# Shaping a nanobody against an anti-anti-sigma factor

The surface this nanobody covers is mostly helical: a hydrophobic patch of phenylalanine, isoleucine and alanine, bordered by charged side chains. It belongs to the target, an anti-anti-sigma factor from *Actinomadura luteofluorescens*.

Target sequence: MIVVTAVLNVAAQRHGSWRVLVVSGDLDVATAPRLVDYLAGASWTDPPPRIALELSGLRFCGAAGLRAFVDGWERAASLGGDLVLVAPPRRVVEFLGIFRADHITIADAVTDLPQ

Starting nanobody: EVQLVESGGGLVQPGGSLRLSCAASGRITSSMYFGWFRQAPGKGRELVASISLGDGSTYYPDSVEGRFTISRDNAKRMVYLQMNSLRAEDTAVYYCAALEMSDDSGISEYWGQGTQVTVSS

Predicted structure:
């Protein structure tokens, strides 16, 4: 029996006024709580929060990941800020459309984020 | 358990039209979303249209907007894809899918067997 453990890496960076969370690996029910903790930490620092999730290294995203994106967006918006997805996989974009979360802004690169 | 059966695929000339049908059986709820996906040879599967069974609202990716229309008939448990102005690049196996997001953060996905659409002169 071969057991493969899901791995999620989150690295925090800054780009201007944006706090960038670079997310790589598998975002599922087992790993999503780690991202949620990072999002909670990011949303209270300097209001209004401007959070960018850089997703180019994301290999898998389940419903738990999508919910983390939606909840993170709602919290940032409630504080007058924003949450943006950068370079999400096509499947993530599709699910956001299907589940009517396409109000979340998508950007192609961190360098495209407005000042 | 949800079962989905596609029909209506076939051979059509460029510029032609086809209407795909998806018959659904089993546990179908108004919280579900239906989507049409396609997969061309050597390519990944991609969404072409989706519809909410609850309120009937639709979503189309930019690549097919204006040529394809998804619709539903909840009483007959049918979902349709009207495809107009077909092009060679629309050649693919088309799949009907049902999706439901649950409170425990899961996504339930149910897939049909697919129907071949071939656009060739």
């Amino acid at each position: 029996m071969i057991v493969v453990t899901a791995v999620l890496n989150v690295a925090a960076q800054r780009h201007g006024s944006w706090r960038v969370l670079v997310v790589s690996g598998d975002l599922d029910v087992a790993t999503a709580p780690r991202l949620v903790d990072y999002l909670a930490g990011a949303s209270w620092t300097d209001p209004p929060p401007r959070i960018a999730l850089e997703l180019s290294g994301l290999r898998f995203c389940g419903a738990a990941g999508l919910r983390a994106f939606v909840d993170g967006w709602e919290r940032a918006a409630s504080l007058g800020g924003d949450l943006v997805l950068v370079a999400p996989p096509r499947r993530v974009v599709e699910f956001l459309g299907i589940f009517r979360a396409d109000h979340i802004t998508i950007a192609d690169a961190v360098t495209d984020l407005p000042q | 358990e949800v079962q989905l059966v596609e029909s209506g695929g076939g051979l059509v000339q460029p510029g032609g039209s086809l209407r795909l049908s998806c018959a659904a059986s089993g546990r179908i709820t108004s919280s579900m979303y239906f989507g049409w996906f396609r997969q061309a040879p050597g390519k990944g599967r991609e969404l072409v249209a989706s519809i909410s069974l609850g309120d009937g609202s639709t979503y189309y990716p930019d690549s097919v907007e204006g040529r394809f229309t998804i619709s539903r008939d909840n009483a007959k448990r049918m979902v349709y894809l009207q495809m107009n102005s077909l092009r060679a690049e629309d050649t693919a196996v088309y799949y009907c899918a049902a999706l439901e997001m649950s409170d425990d953060s899961g996504i339930s996905e149910y897939w049909g067997q697919g129907t071949q659409v071939t656009v060739s002169s």

All structures and binding outcomes here are computed, not measured. Residues are numbered sequentially along each chain, without an antibody numbering scheme, and every edit is to the binder.

At the start, the binder's Tyr33, in the CDR1 loop, joins Leu99, Met101 and Ile107 of CDR3 in covering target Phe95, Ile98 and Phe99. In CDR2, Tyr59 rests on target Gly97 and Ser57 hydrogen-bonds to target Arg100. Framework residues 45 to 47 meet target Arg90, Glu94 and Ile98.

## 1. Ile51→Leu and Ser105→Arg

With Ile51→Leu and Ser105→Arg, predicted binding goes down sharply. Ile51, in CDR2, has no lasting target contact, while Ser105, in CDR3, lies against target Ala64 and shares a backbone hydrogen bond with it. The edited binder cannot be placed reliably. Repulsion between the new arginine and nearby target Arg67 is plausible, but either edit could be responsible. The starting sequence remains the working design.

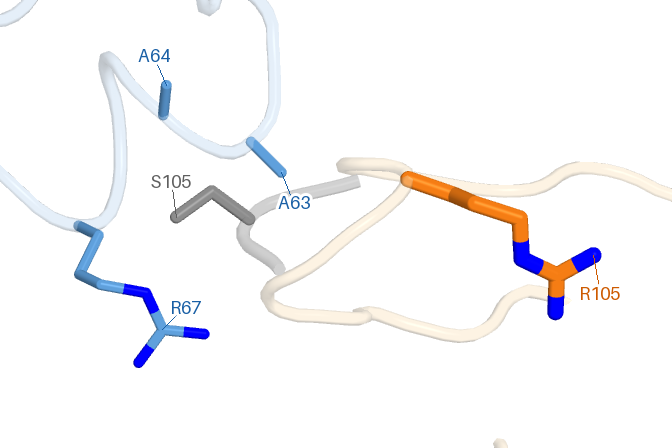
Ser105→Arg, laid onto the earlier pose, with the old side chain gray, the new one orange and target Ala63, Ala64 and Arg67 blue. Each close-up shows one of several predicted models, with close polar atoms joined by dashes; only those that persist from model to model count as bonds in the text.

## 2. Thr58→Ile and Met101→Gln

Against the working design, Thr58→Ile with Met101→Gln greatly lowers predicted affinity. Thr58, in CDR2, only grazes target Arg100, whereas Met101 sits against target Phe99. No dependable binding geometry emerges afterward. A polar amide probably suits that aromatic ring less than methionine does, though the two edits are not separated. Both are dropped.

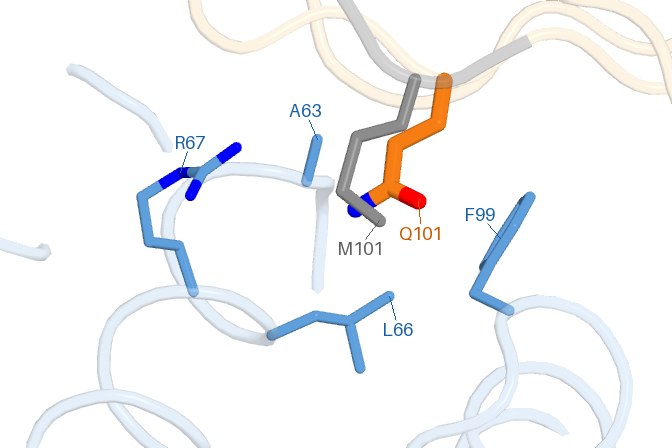
Met101→Gln beside target Ala63, Leu66, Arg67 and Phe99.

## 3. Tyr59→His

Tyr59→His is predicted to make the binder far less potent at binding than the working design. Tyrosine covers target Gly97, where the lack of a side chain lets a broad ring approach the helix. Histidine is smaller and more polar and may cover this spot poorly, although its modelled placement is too uncertain to confirm that. Tyr59 stays.

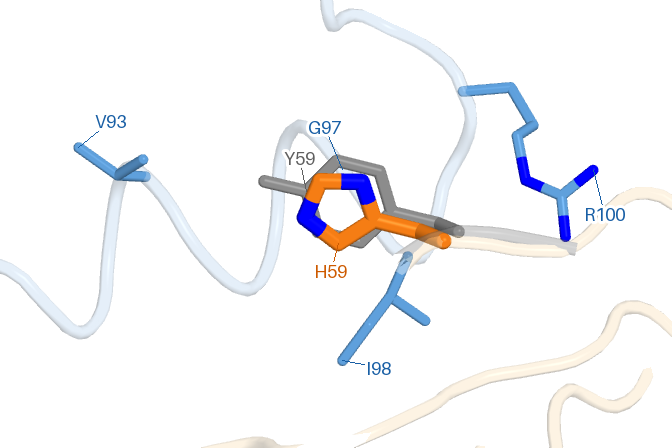
Tyr59→His, superposed on the earlier pose, with target Val93, Gly97, Ile98 and Arg100.

## 4. Phe34→Val

With Phe34→Val, computed binding goes up. Neither side chain at this CDR1 position holds a contact with the target, and Ser105 loses its backbone hydrogen bond to target Ala64. The contacts do not explain the gain; an indirect effect on loop shape is one possibility. Val34 enters the working design.

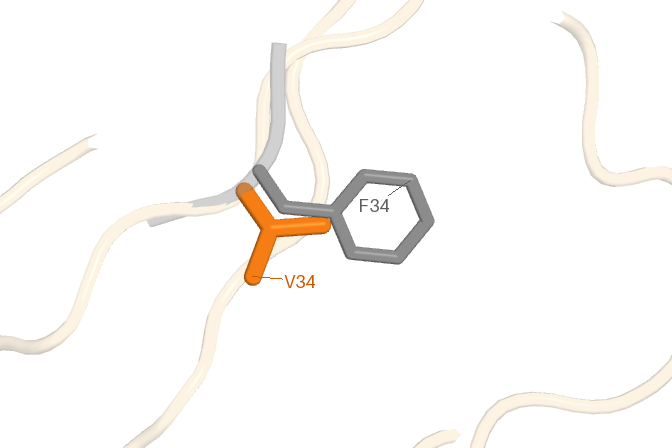
Phe34→Val, with no target residue near enough to draw.

## 5. Ser105→Glu

Ser105→Glu keeps predicted affinity near that of the working design. Ser105 now has no persistent partner on the target, and glutamate finds none either, which probably explains why the added charge matters little. The edit is not kept.

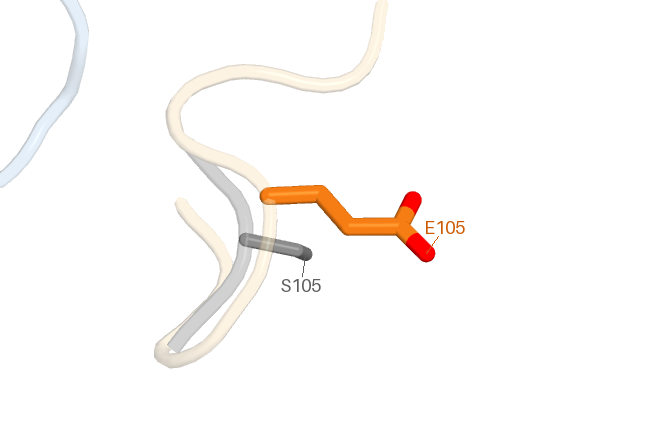
Ser105→Glu, with no target residue within drawing range.

## 6. Ser50→Asn

Ser50→Asn is expected to make a weaker binder than the working design. This CDR2 position keeps its contact with target Ile98 and adds a hydrogen bond to target Arg100, which also gains contacts with the binder's Tyr33 and the backbone of Ser57. These additions do not account for the decline. Perhaps stripping water from the amide costs more than its bond repays. Ser50 stays.

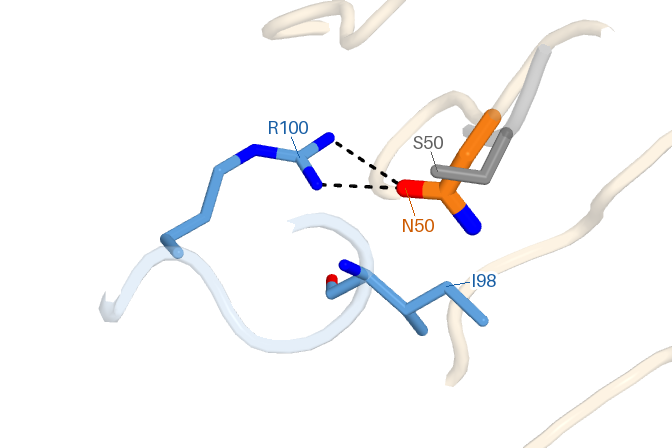
Ser50→Asn next to target Ile98 and Arg100.

## 7. Ile107→Phe

With Ile107→Phe, modelled binding falls steeply. Isoleucine fits against target Ala63, Phe95 and Phe99. Phenylalanine keeps both aromatic partners but trades Ala63 for target Leu66, and the binder's Leu99 loses contact with target Phe95. The bulky, rigid ring seems to disturb its neighbor's packing, so hydrophobicity alone may not be enough here. Ile107 is retained.

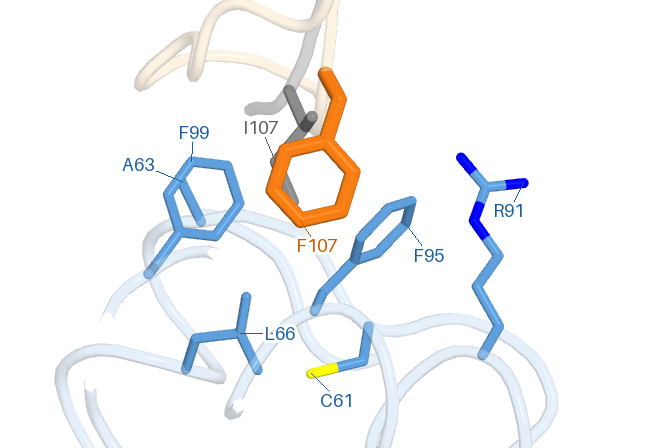
Ile107→Phe among target Ala63, Leu66, Phe95 and Phe99.

## 8. Ser57→Tyr

Taking the working design as the baseline, Ser57→Tyr raises predicted affinity. Serine by now only brushes target Arg100. Tyrosine lies against that arginine and hydrogen-bonds to target Asp102, plausibly because its ring offers a flat face while carrying a hydroxyl farther out. The binder's Asp55 also gains a salt bridge to target Arg100, and Ser105 settles against target Ala63 and Ala64. Tyr57 is carried forward.

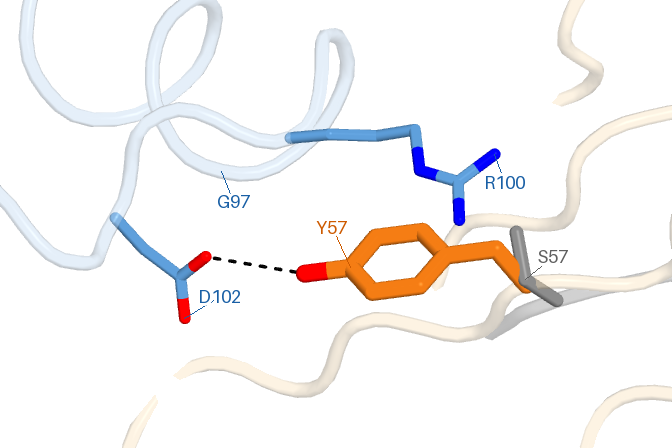
Ser57→Tyr with target Gly97, Arg100 and Asp102.

## 9. Ser105→Glu with Tyr57 in place

Ser105→Glu is predicted to leave the binder about as potent as the new working design. This time serine has contacts to lose: packing against target Ala63 and Ala64, and a backbone hydrogen bond with the former. Glutamate gives these up, while the binder's Glu46 gains packing against target Arg90. Either the lost contacts are worth little or the gain offsets them. Serine stays.

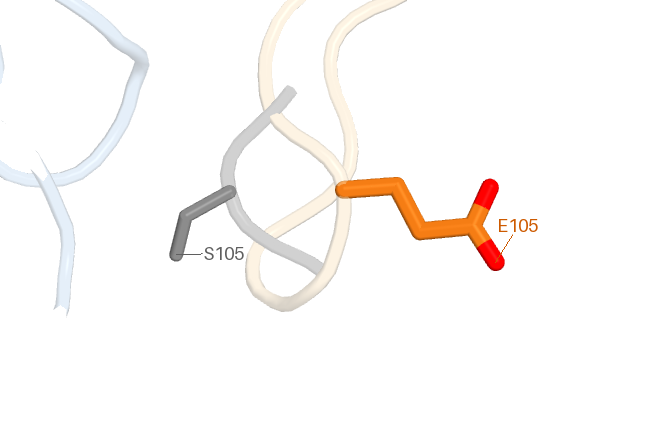
Ser105→Glu, with the old binder laid onto the new pose and no target residue close enough to show.

## 10. Met101→Leu and Ser105→Asp

With Met101→Leu and Ser105→Asp, computed binding stays roughly put. Leucine loses methionine's contact with target Ala63 but keeps target Phe99. Aspartate leaves target Ala63 and Ala64 for target Val29, and Glu46 again leans on target Arg90. Read alongside design 2, this suggests that position 101 needs hydrophobic character more than methionine itself, though both designs contain a second edit. Neither edit is kept.

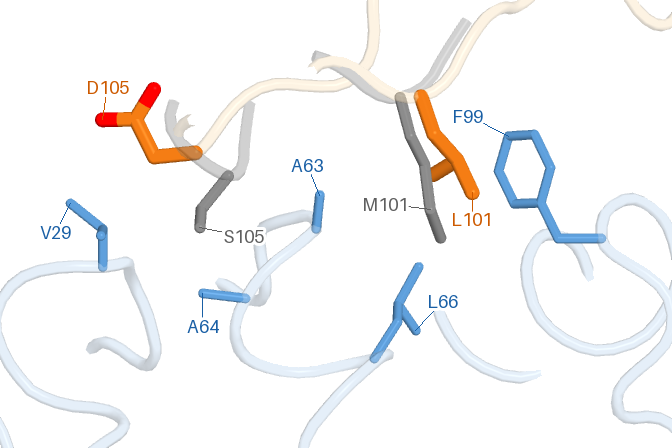
Met101→Leu and Ser105→Asp with target Val29, Ala63, Ala64, Leu66 and Phe99.

## 11. Ser105→Gly

Ser105→Gly holds predicted affinity at about the working design's level. Serine's packing disappears, but glycine makes backbone hydrogen bonds with both target Ala63 and Ala64, and Glu46 gains packing against target Arg90. Backbone bonds require no side chain, which may be why the serine is dispensable. The working design is unchanged.

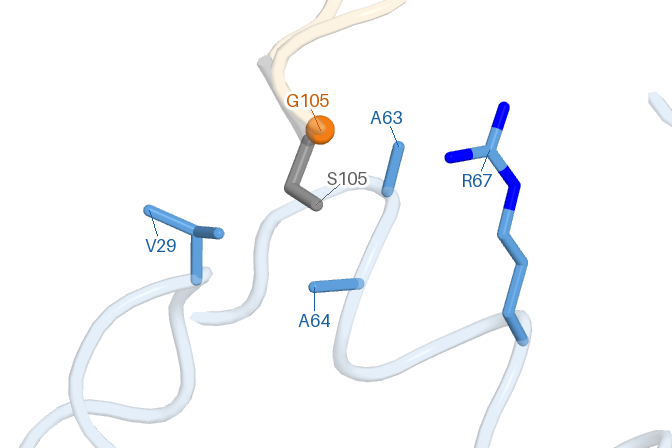
Ser105→Gly near target Val29, Ala63, Ala64 and Arg67.

## 12. Ile107→Met

Ile107→Met is expected to give a binder about as strong as the working design. Methionine touches the same target residues, Ala63, Phe95 and Phe99, although the hydrogen bonds from Tyr57 to target Asp102 and from Ser105 to target Ala63 are lost. A flexible chain can presumably adapt to this space better than the ring in design 7. Isoleucine stays.

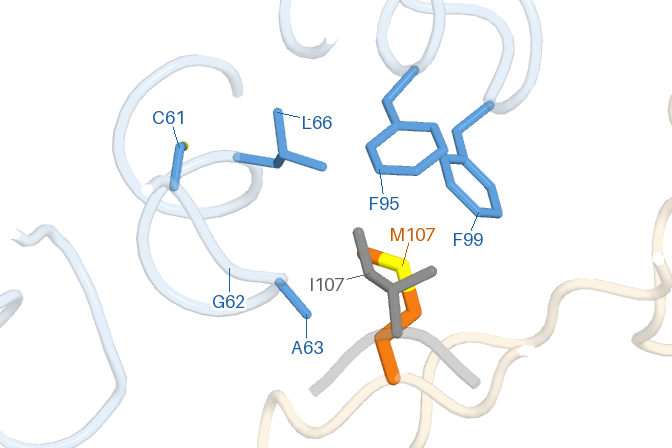
Ile107→Met among target Ala63, Leu66, Phe95 and Phe99.

## 13. Tyr59→Trp and Gly106→Ser

With Tyr59→Trp and Gly106→Ser, modelled binding hardly moves. Tryptophan covers target Gly97 and Asp102, as tyrosine now does, and position 106 in CDR3 only skims target Ala63 in either form. Given the histidine result, position 59 appears to favor a large aromatic face. Neither edit is adopted.

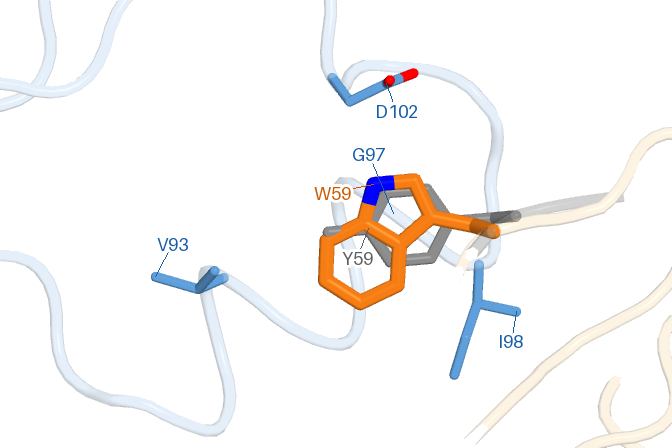
Tyr59→Trp beside target Val93, Gly97, Ile98 and Asp102.

## 14. Tyr33→Phe and Leu99→Gln

Relative to the working design, Tyr33→Phe with Leu99→Gln lowers predicted affinity severely. Beforehand, Tyr33 spans target Ile98, Phe99 and Arg100, and Leu99 meets target Phe95; afterward, the binder has no trustworthy placement. One edit removes a hydroxyl and the other brings an amide to the hydrophobic patch. The amide is the likelier cause on chemical grounds, but neither is tested alone. Both are discarded.

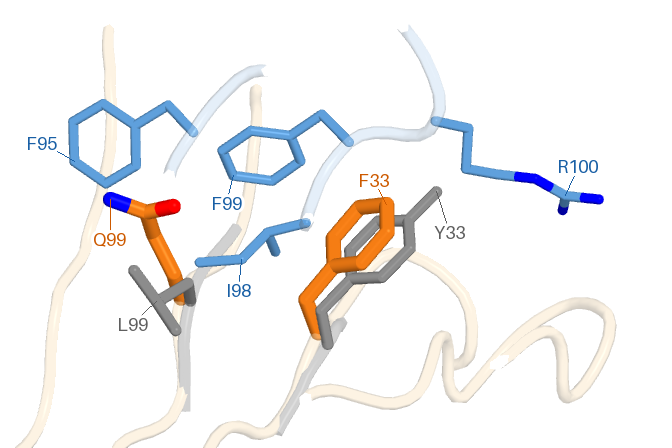
Tyr33→Phe and Leu99→Gln, laid onto the earlier pose, with target Phe95, Ile98, Phe99 and Arg100.

## 15. Leu99→Ile and Ser105→Glu

Leu99→Ile with Ser105→Glu is predicted to make the binder more potent than the working design. Leucine at this stage reaches only target Phe95, whereas isoleucine, branching closer to the backbone, also reaches target Phe99. Glutamate exchanges serine's packing and backbone bond for a faint touch on target Ala63. Elsewhere, Glu46 gains packing against target Arg90 and Ser50 parts from target Ile98.

Ser105→Glu alone changes little in design 9, so the gain probably depends on Ile99, by itself or in combination with the glutamate. Both edits are carried forward.

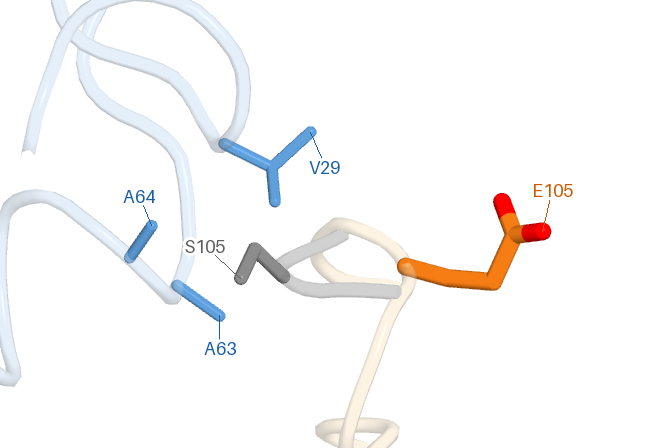
Ser105→Glu near target Val29, Ala63 and Ala64.

## 16. Ile28→Leu and Tyr57→Ser

With Ile28→Leu and Tyr57→Ser, computed binding goes down. Position 28, in CDR1, has no stable target contact either way. Serine hydrogen-bonds to target Arg100 but gives up tyrosine's packing there and its bond to target Asp102. This mirrors design 8 and supports the value of Tyr57, though Leu28 may contribute. Neither edit is kept.

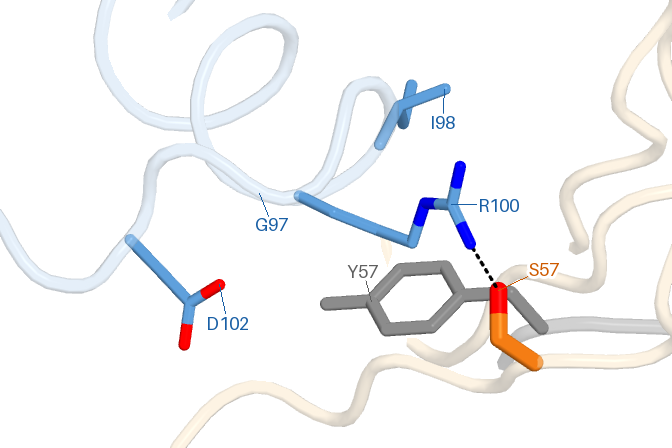
Tyr57→Ser with target Gly97, Ile98, Arg100 and Asp102.

## 17. Ser52→Tyr

Ser52→Tyr leaves predicted affinity close to the working design's. Both residues at this CDR2 position make only glancing contact with target Arg100. The substitution that helps at position 57 apparently finds little to engage from here, and Ser52 stays.

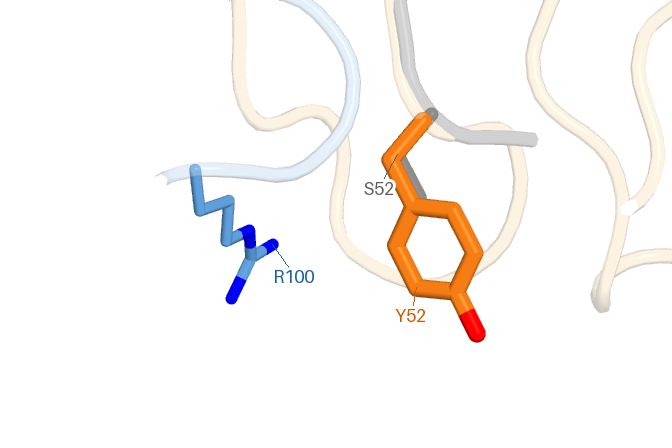
Ser52→Tyr beside target Arg100.

## The final design and what the target favors

The best design overall is design 15, which carries Phe34→Val, Ser57→Tyr, Leu99→Ile and Ser105→Glu. Its predicted binding is far better than the starting nanobody's, and its interface is modelled with confidence.

Final sequence: EVQLVESGGGLVQPGGSLRLSCAASGRITSSMYVGWFRQAPGKGRELVASISLGDGYTYYPDSVEGRFTISRDNAKRMVYLQMNSLRAEDTAVYYCAAIEMSDDEGISEYWGQGTQVTVSS

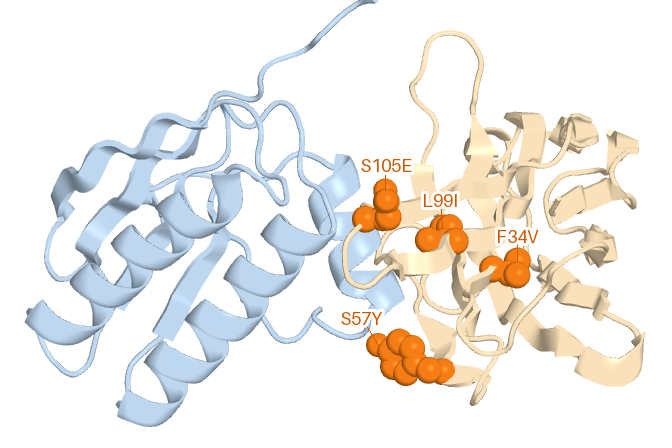
The final complex, with the target pale blue, the binder pale orange and the side chains that differ from the start as orange spheres.

At the center, the predictions favor aliphatic side chains over target Phe95 and Phe99: isoleucine at binder position 99, methionine or probably leucine at 101, and isoleucine or methionine at 107. Tyr33 completes the cover over target Ile98 and Phe99. Beside this patch, they favor a large aromatic at 59 over target Gly97, and tyrosine at 57 to engage target Arg100 and Asp102. Valine is preferred to phenylalanine at 34, without steady target contact.

The modelled rim is polar. The binder's Asp55 and Glu109 form salt bridges with target Arg100 and Arg91, respectively, while its backbone hydrogen-bonds to target Arg67, Arg90 and Glu94. No edit tests these directly. Position 105 is permissive, accepting serine, glycine or an acidic residue.

The predictions argue against phenylalanine at 107, histidine at 59 and asparagine at 50. Glutamine at 99 or 101 and arginine at 105 are also suspect, although each appears only alongside another edit.